# Fitting an antibody to a methionine-bearing loop

A methionine sits on a loop of the target, an HMA domain-containing protein from Bacillota, offering a flexible, hydrophobic side chain. The binder is an antibody Fv with heavy (HC) and light (LC) chains. All structures and binding changes here are computed, with none confirmed by measurement.

Target: MLKITVQVDGMMCGMCEAHVNDAVRKAFPVKKVTSSHSKGQTVILTENDIDEGALSAAINATGYAVNAVSKEPYEKKGLFHR

Starting design: VH: DVQLQESGPSLVKPSQTLSLTCSVTGDALKVKALSWIRKFPGNRLEYMGYVLKTGKTNYNPSLKSRISITRDTSKNQYYLDLNSVTTEDTATYYCANQHFVYWGQGTLVTVSA VL: DIVLTQSPATLSVTPGNSVSLSCRASQSVYKDLHWYQQKSHESPRLLIKYASTLVSGIPSRFSGSGSGTDFTLSINSVETEDFGMYFCQQDYSPPFTFGGGTKLEIK

A model of the two together, with the target as the first chain:
Amino acid sequence: MLKITVQVDGMMCGMCEAHVNDAVRKAFPVKKVTSSHSKGQTVILTENDIDEGALSAAINATGYAVNAVSKEPYEKKGLFHR
Amino acid sequence: DVQLQESGPSLVKPSQTLSLTCSVTGDALKVKALSWIRKFPGNRLEYMGYVLKTGKTNYNPSLKSRISITRDTSKNQYYLDLNSVTTEDTATYYCANQHFVYWGQGTLVTVSA
Amino acid sequence: DIVLTQSPATLSVTPGNSVSLSCRASQSVYKDLHWYQQKSHESPRLLIKYASTLVSGIPSRFSGSGSGTDFTLSINSVETEDFGMYFCQQDYSPPFTFGGGTKLEIK
Repeated sequence: MLKITVQVDGMMCGMCEAHVNDAVRKAFPVKKVTSSHSKGQTVILTENDIDEGALSAAINATGYAVNAVSKEPYEKKGLFHR
Repeated sequence: DVQLQESGPSLVKPSQTLSLTCSVTGDALKVKALSWIRKFPGNRLEYMGYVLKTGKTNYNPSLKSRISITRDTSKNQYYLDLNSVTTEDTATYYCANQHFVYWGQGTLVTVSA
Repeated sequence: DIVLTQSPATLSVTPGNSVSLSCRASQSVYKDLHWYQQKSHESPRLLIKYASTLVSGIPSRFSGSGSGTDFTLSINSVETEDFGMYFCQQDYSPPFTFGGGTKLEIK
């Protein structure tokens, strides 16, 4: 499982988060996607890698700006132990 | 480390366009969006709209087509135009960044014949 | 529009006592609710972001709680510098809206 973190500028509201999530889901077969307008981030869990250029294009098409993409292996339940 | 400063006329006649400038100094990269908020007599705050660095805007529907928010990124300036003003547009006008963390000092605009 | 209703409109308190200010939203704003202080002739000052996160530099006597439609700003041991207006604001759904404010004054 791969965890992809995207830094996104321009999400000004809680409802903007759903717009970005929908754009990602429509473009890629992801397990989970969540966005936070407070952090300016979109986090994606996926079994298959996603091309960074294609991911950026899908999110930029919503009218928000992608600043960075990072990828790391996803640890089972590791978020609970911090 | 971000300073916002409103400037423009303090008196505008009814039916004219109210035009204000917000100048950003200091660490301008921290300003990802610029919002305009106004405070009426009697302490009521109203969100007017924002503009993103991309040029994408969002306007309060209460202002309909009277409002325009623009920017000049080379000058780190943001602009508010409010058309066809009436005395009900008399307020203190503020600019603020995204999430309303940094605010200008505000400028009082009076609309009077 | 999401209406934010603040109560009470005016709250009189003796310094040293604790108070709670209420903000109720007309529909759920989840945690997208923020609190500001505004003193006479000053710009609003952000105190609490996202219902309960204290902003850096704000005294720890301020705290926020709630989610959905009911939110509270609490001030432990009110100090004389705390008197002024307090506003809640939502950024869940445009247009962003503010509450009508609570005036905190000396008893």

Numbering is sequential along each chain, and residues without HC or LC belong to the target. Initially, that methionine, Met12, lies among HC Ala33, HC Tyr50, HC Leu52, HC Gln98 and LC Phe96. Each trial modifies the reference, the best design so far.

## Trial 1: LC Y92V/F96Y

Q: Would LC Y92V/F96Y be expected to loosen the binder's grip?

A: Yes, the predicted grip loosens. In the reference, LC Tyr92 lies against Gly14 and Met15, hydrogen-bonding backbone to backbone, while LC Phe96 meets Met12 and Cys13. The variant cannot be placed reliably, leaving the cause open.

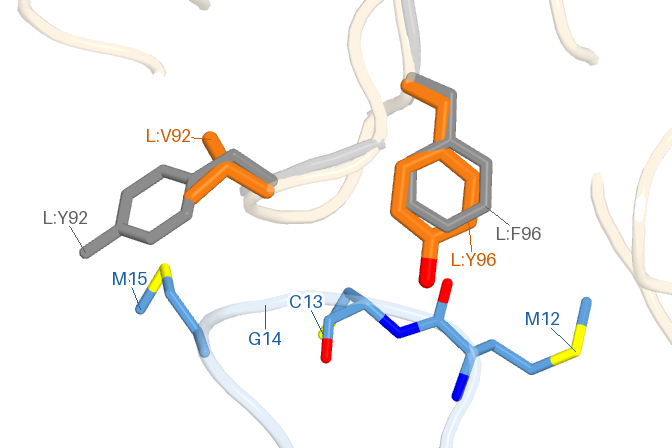
LC Y92V/F96Y overlaid on the reference pose, with old side chains gray, new ones orange, and target Met12, Cys13, Gly14 and Met15 blue. Each close-up shows one of several predicted models, with close polar atoms joined by dashes; the text follows the consensus of the predictions, so the two can differ.

## Trial 2: LC Y50N/Y92N

Q: Is LC Y50N/Y92N worth pursuing?

A: Not for predicted binding, which is about unchanged, so the reference stays. LC Tyr50 rests against His37 and Ser38, whereas asparagine only grazes Ser38. LC Asn92 loses the packing but keeps the backbone hydrogen bonds, which may explain the tolerance. LC Asp32 ends up near the like-charged Glu17.

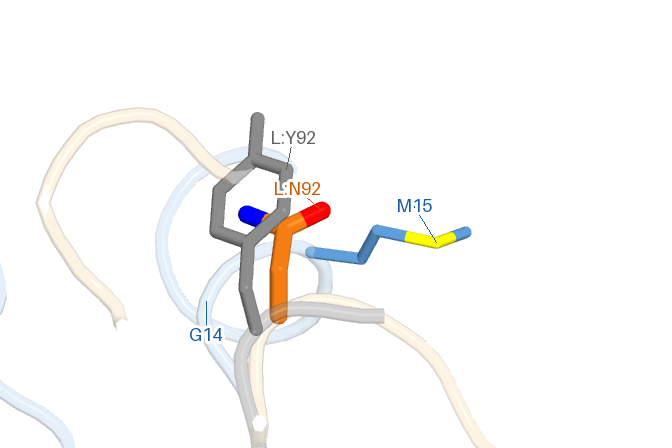
LC Y92N with Gly14 and Met15.

## Trial 3: HC Q98Y and LC D32T

Q: Does HC Q98Y with LC D32T gain predicted affinity?

A: No, predicted affinity falls. HC Gln98 contacts Met12, and LC Asp32 brushes Gly14 and His37. A ring might crowd Met12, but there is no dependable structure to check.

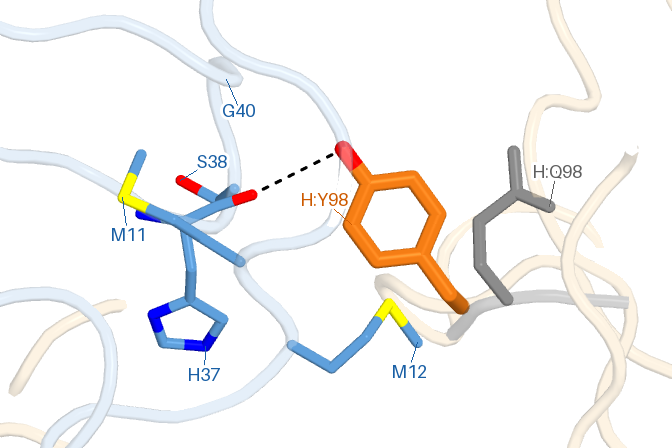
HC Q98Y with Met11, Met12, His37 and Ser38.

## Trial 4: HC Y50K and LC F96S

Q: Is HC Y50K with LC F96S predicted to bind better or worse?

A: Far worse than the reference, by prediction. Both substitutions remove aromatic rings from around Met12. The new pose is uncertain, but charged and small polar groups plausibly make poor walls for a methionine.

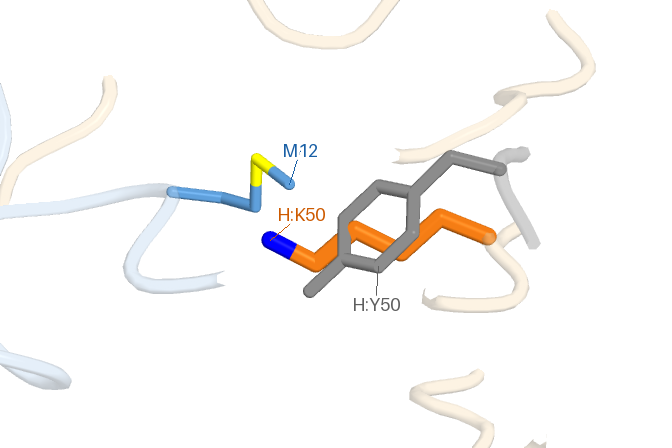
HC Y50K with Met12.

## Trial 5: HC L52S and LC D32N

Q: My budget covers only predicted improvements. Does HC L52S with LC D32N qualify?

A: It doesn't; computed binding goes down. HC Leu52 covers Gly10 and Met12, while LC Asp32 hardly reaches the target. Serine may supply too little hydrophobic surface, though the variant's contacts are unresolved.

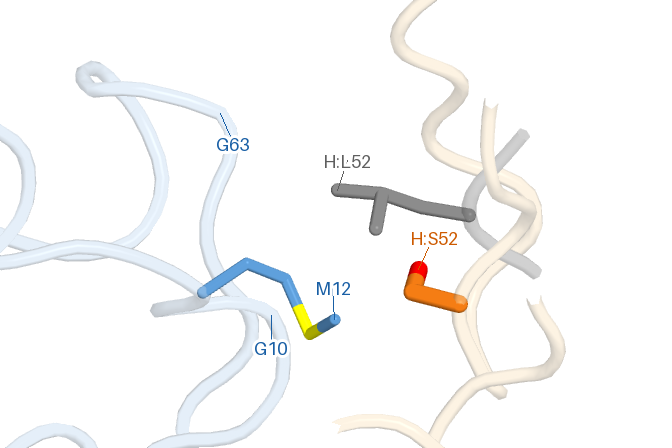
HC L52S with Gly10, Met12 and Gly63.

## Trial 6: HC Y50R

Q: Would HC Y50R be expected to mature affinity?

A: No, it erodes predicted affinity. No trustworthy pose emerges, but this lone substitution isolates the position: Met12 apparently prefers the tyrosine ring to a charged neighbor.

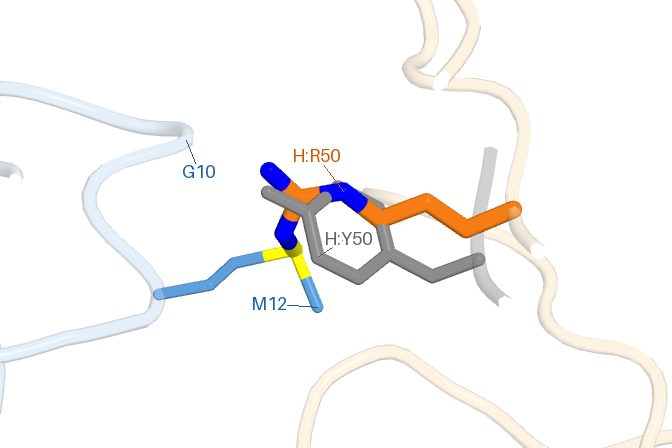
HC Y50R with Gly10 and Met12.

## Trial 7: HC K56Y and LC D32Q

Q: Would HC K56Y with LC D32Q lose grip in the model?

A: Yes, the modelled grip loosens. HC Lys56 skims Thr62, Gly63 and Tyr64, as LC Asp32 does Gly14 and His37. Such light contacts don't explain the loss, and the variant's placement is uncertain.

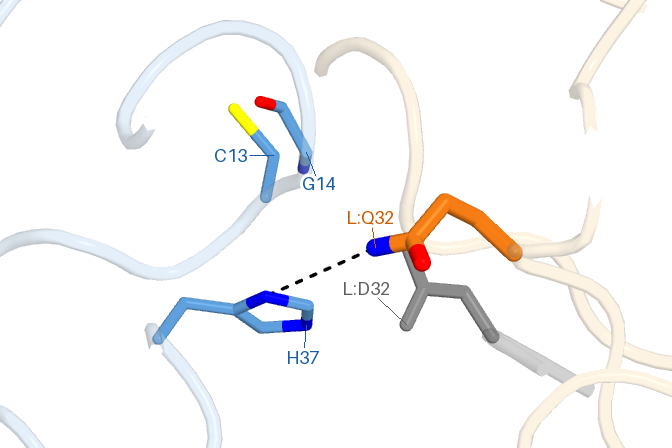
LC D32Q with Cys13, Gly14 and His37.

## Trial 8: LC D32Q/Y92T

Q: Is LC D32Q/Y92T worth following up?

A: No, it is predicted to bind worse. Threonine replaces the ring against Gly14 and Met15, and glutamine removes a charge near His37. With no reliable pose, either could be responsible.

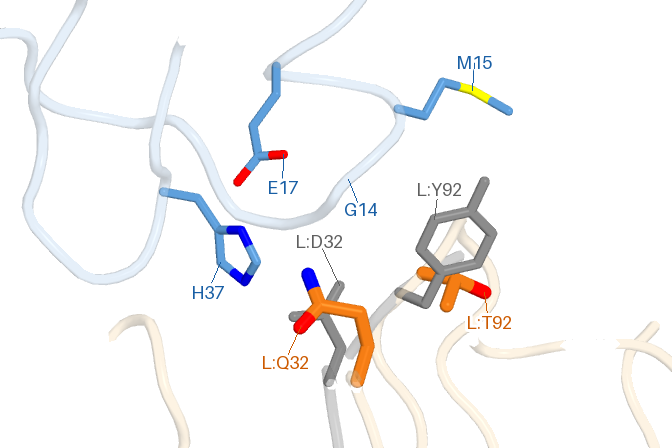
LC D32Q/Y92T with Gly14, Met15, Glu17 and His37.

## Trial 9: HC H99K and LC P94L

Q: Does HC H99K with LC P94L gain predicted affinity?

A: Yes, predicted affinity improves, and this becomes the reference. HC His99 leans on His37; the longer lysine instead hydrogen-bonds to the Ser38 backbone. LC Leu94 retains proline's contact with Cys13. Elsewhere, HC Lys56 gains a hydrogen bond to the Thr62 backbone, and LC Tyr50 stops packing against His37. The new bonds may help, but neither substitution is isolated.

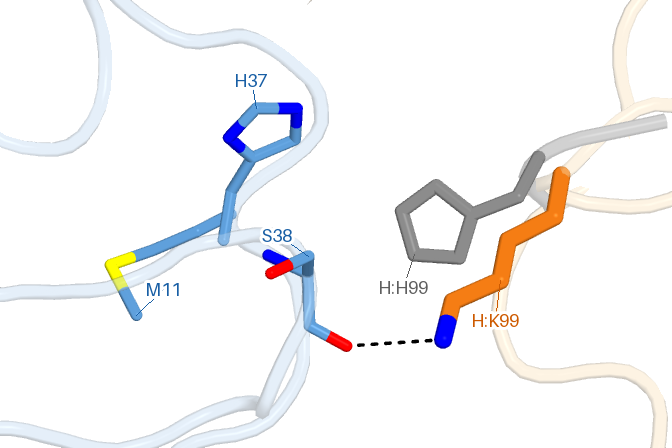
HC H99K with Met11, His37 and Ser38.

## Trial 10: HC L52Y and LC Y50H

Q: Is HC L52Y with LC Y50H predicted to bind better or worse?

A: Worse, as modelled. HC Tyr52 keeps leucine's contacts with Gly10 and Met12, drops Tyr64, and hydrogen-bonds to Asp9 and the Gly10 backbone. The Asp9 salt bridge passes from HC Lys32 to HC Lys53, HC Lys56 loses its Thr62 bond, and LC His50 only grazes Ser38. The new bonds apparently fail to repay these losses.

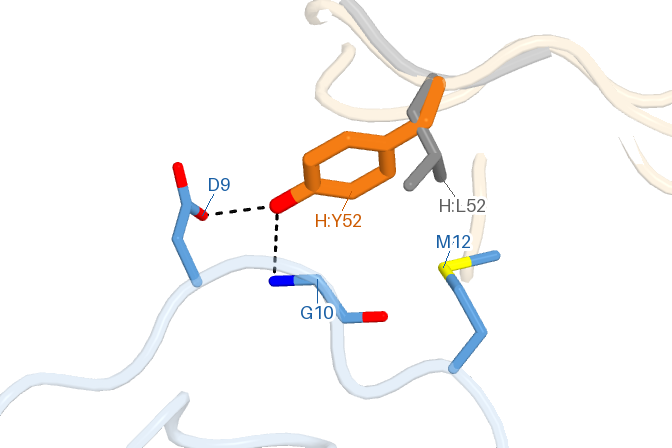
HC L52Y with Asp9, Gly10 and Met12, the reference overlaid on the new pose.

## Trial 11: HC L34I and LC F96L

Q: With a budget only for predicted gains, does HC L34I with LC F96L qualify?

A: It qualifies; computed binding goes up, and both carry forward. Neither residue at HC 34 steadily contacts the target. LC Leu96 stays hydrophobic but merely brushes Met12, where phenylalanine presses against Met12 and Cys13. The contacts don't explain this gain.

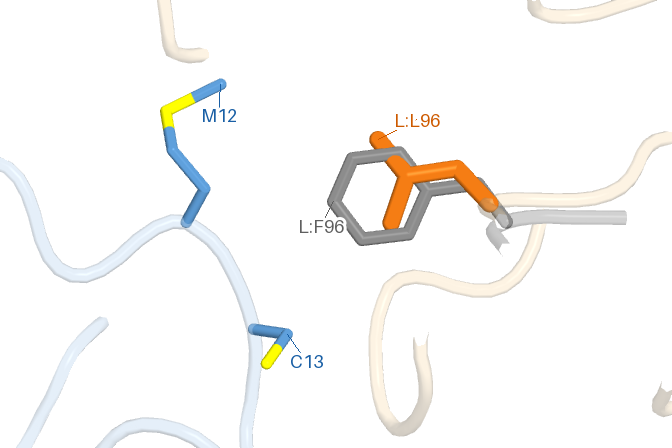
LC F96L with Met12 and Cys13.

## Trial 12: LC Y92L/S93V

Q: Would LC Y92L/S93V count as affinity-maturing in the model?

A: No, predicted affinity erodes sharply. LC Leu92 keeps the backbone bonds to Gly14 and Met15 but loses the packing, while LC Val93 touches Met15 as serine does. LC Asn92 loses that packing too without an overall penalty, so this alone is an incomplete explanation.

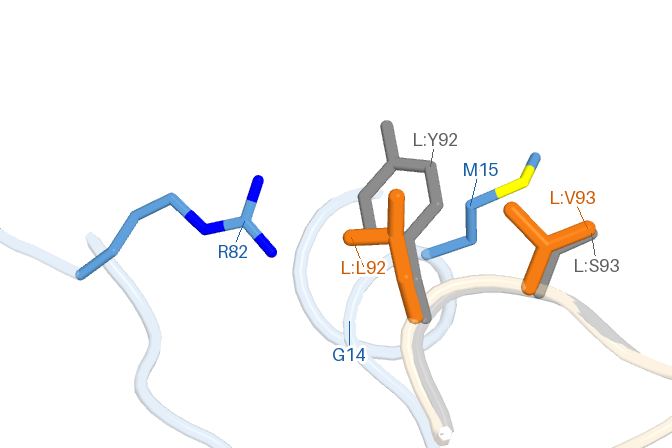
LC Y92L/S93V with Gly14, Met15 and Arg82.

## Trial 13: LC Y50F/L96Q

Q: Would LC Y50F/L96Q be expected to lose grip?

A: Yes, its predicted grip loosens. LC Phe50 keeps Ser38 and adds His37, and LC Gln96 hydrogen-bonds to the Met12 backbone. However, HC Leu52 loses Tyr64, and HC Thr54 loses a hydrogen bond to the Gly63 backbone. Those losses, or a polar amide beside Met12, may outweigh the additions.

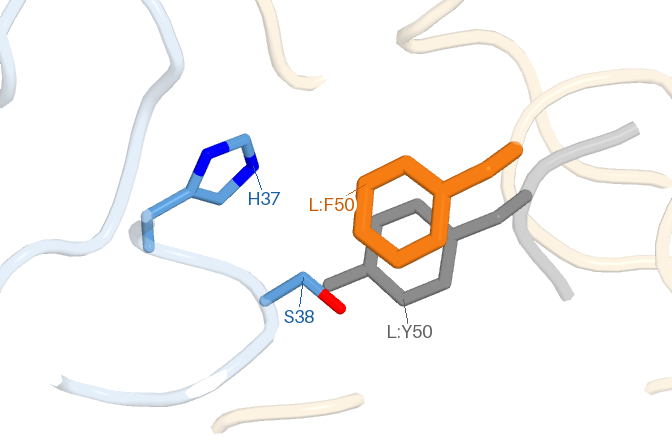
LC Y50F with His37 and Ser38.

## Trial 14: LC Y30R

Q: Is LC Y30R a predicted gain-of-affinity substitution?

A: Yes, computed affinity improves, making this the reference. LC Tyr30 has no steady target contact, whereas arginine forms a salt bridge with Glu17, the likely source of the gain. His37 also switches its hydrogen bond from LC Asp91 to LC Asp32 and regains contact with LC Tyr50.

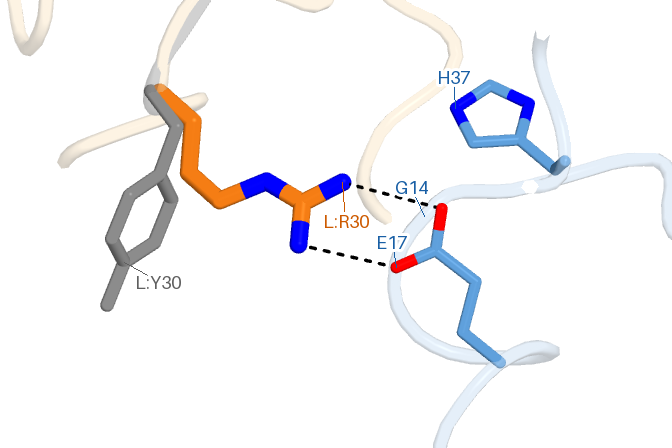
LC Y30R with Gly14, Glu17 and His37.

## Trial 15: LC Y92W

Q: Is LC Y92W expected to bind better or worse?

A: Far worse than the reference, by prediction. Tryptophan preserves the backbone bonds and packing at Gly14 and Met15, yet the salt bridge from LC Arg30 to Glu17 disappears. The larger ring may disturb that pairing.

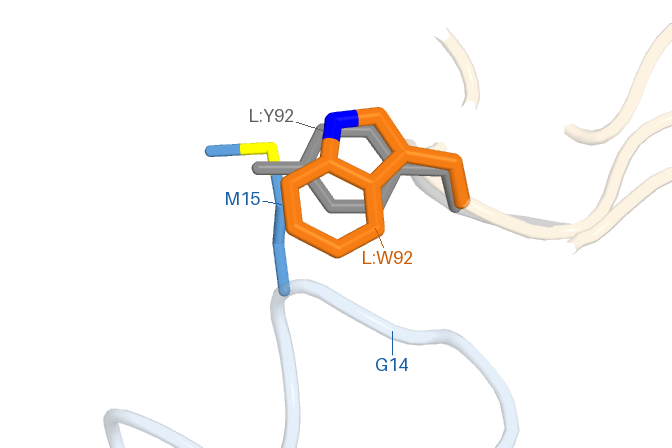
LC Y92W with Gly14 and Met15.

## Trial 16: HC Q98L and LC Y92Q

Q: I can fund only predicted improvements. Does HC Q98L with LC Y92Q qualify?

A: It doesn't; computed binding drops steeply. HC Leu98 still meets Met12, but LC Gln92 retains only the backbone bonds. HC Ala33 and HC Leu52 lose Met12, and the latter also loses Tyr64, suggesting a loosened pocket.

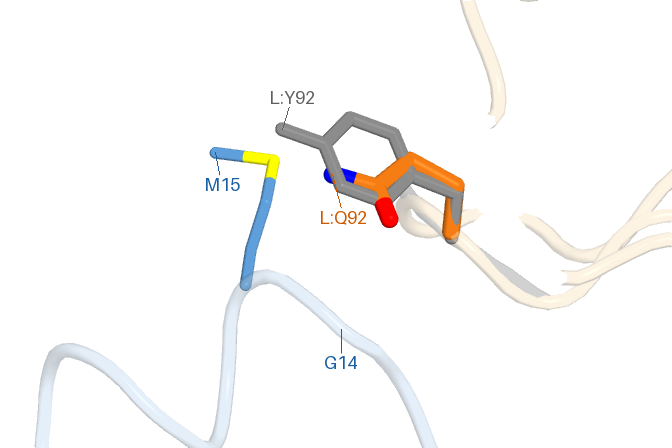
LC Y92Q with Gly14 and Met15.

## Trial 17: HC Y50Q and LC R30K

Q: Would HC Y50Q with LC R30K be expected to mature affinity?

A: No, predicted affinity erodes greatly. LC Lys30 keeps the positive charge but not the Glu17 bridge. HC Gln50 still touches Met12, but HC Ala33 and HC Leu52 let go of it, and HC Lys32 loses its Asp9 bridge. New contacts apparently cannot compensate: HC Tyr47 meets Met12, HC Gln98 bonds to the Met11 backbone, and LC Asp91 bonds to His37.

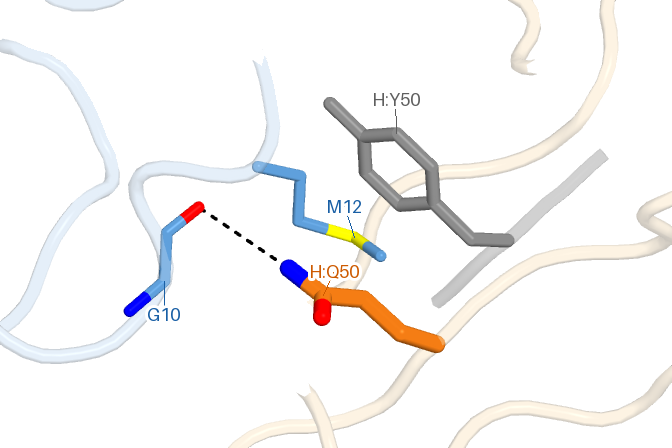
HC Y50Q with Gly10 and Met12.

## Trial 18: HC S35R and LC D32G

Q: Would HC S35R with LC D32G lose grip in the model?

A: Yes, the modelled grip loosens greatly. HC Ser35 just reaches Met12, so arginine may force bulk and charge into the pocket. Glycine removes the LC Asp32 side chain that bonds to His37. No reliable pose distinguishes these explanations.

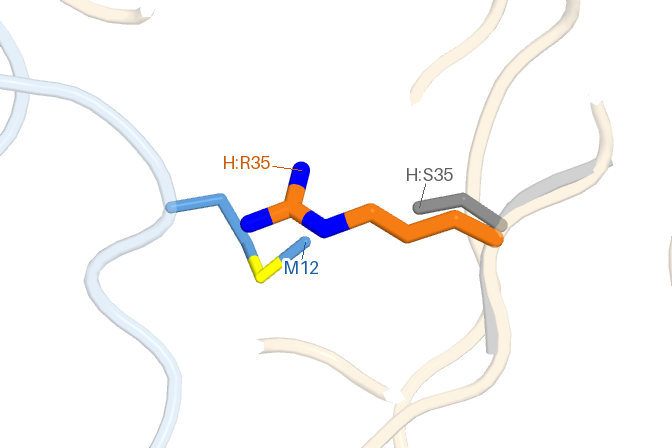
HC S35R with Met12, the variant overlaid on the reference pose.

## The resulting design

The best design comes from trial 14 and carries HC L34I/H99K and LC Y30R/P94L/F96L. It is predicted to bind far better than the start, with a confidently modelled interface.

Final design: VH: DVQLQESGPSLVKPSQTLSLTCSVTGDALKVKAISWIRKFPGNRLEYMGYVLKTGKTNYNPSLKSRISITRDTSKNQYYLDLNSVTTEDTATYYCANQKFVYWGQGTLVTVSA VL: DIVLTQSPATLSVTPGNSVSLSCRASQSVRKDLHWYQQKSHESPRLLIKYASTLVSGIPSRFSGSGSGTDFTLSINSVETEDFGMYFCQQDYSLPLTFGGGTKLEIK

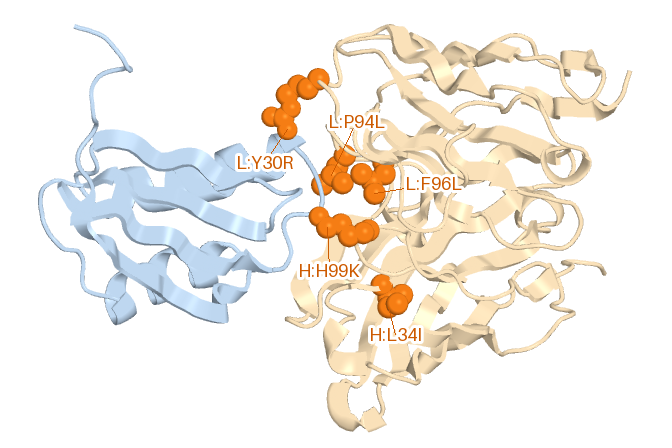
The final complex, with the target pale blue, the binder pale orange and side chains that differ from the start as orange spheres.

## What this target wants

The predictions favor an uncharged, largely hydrophobic pocket for Met12, built from small HC Ala33, aromatic HC Tyr50, aliphatic HC Leu52 and neutral HC Gln98. Leucine suits LC 94, against Cys13, and LC 96, though each arrives with a partner substitution.

Around the pocket, they favor positive charges facing the target's acids: HC Lys32 at Asp9 and LC Arg30 at Glu17. They also favor hydrogen bonds to the target's backbone, from HC Lys99 to His37 and Ser38, from HC Thr54 to Gly63, and from the main chain of LC Asp91 and LC Tyr92 to the Gly14–Met15 segment. LC Asp32 and LC Tyr50 hold His37.

By these predictions, avoid charge or lost hydrophobic surface beside Met12, and avoid trading established contacts for new hydrogen bonds. Keep tyrosine at LC 92, where only an asparagine-containing variant holds level and tryptophan alone brings a large predicted loss.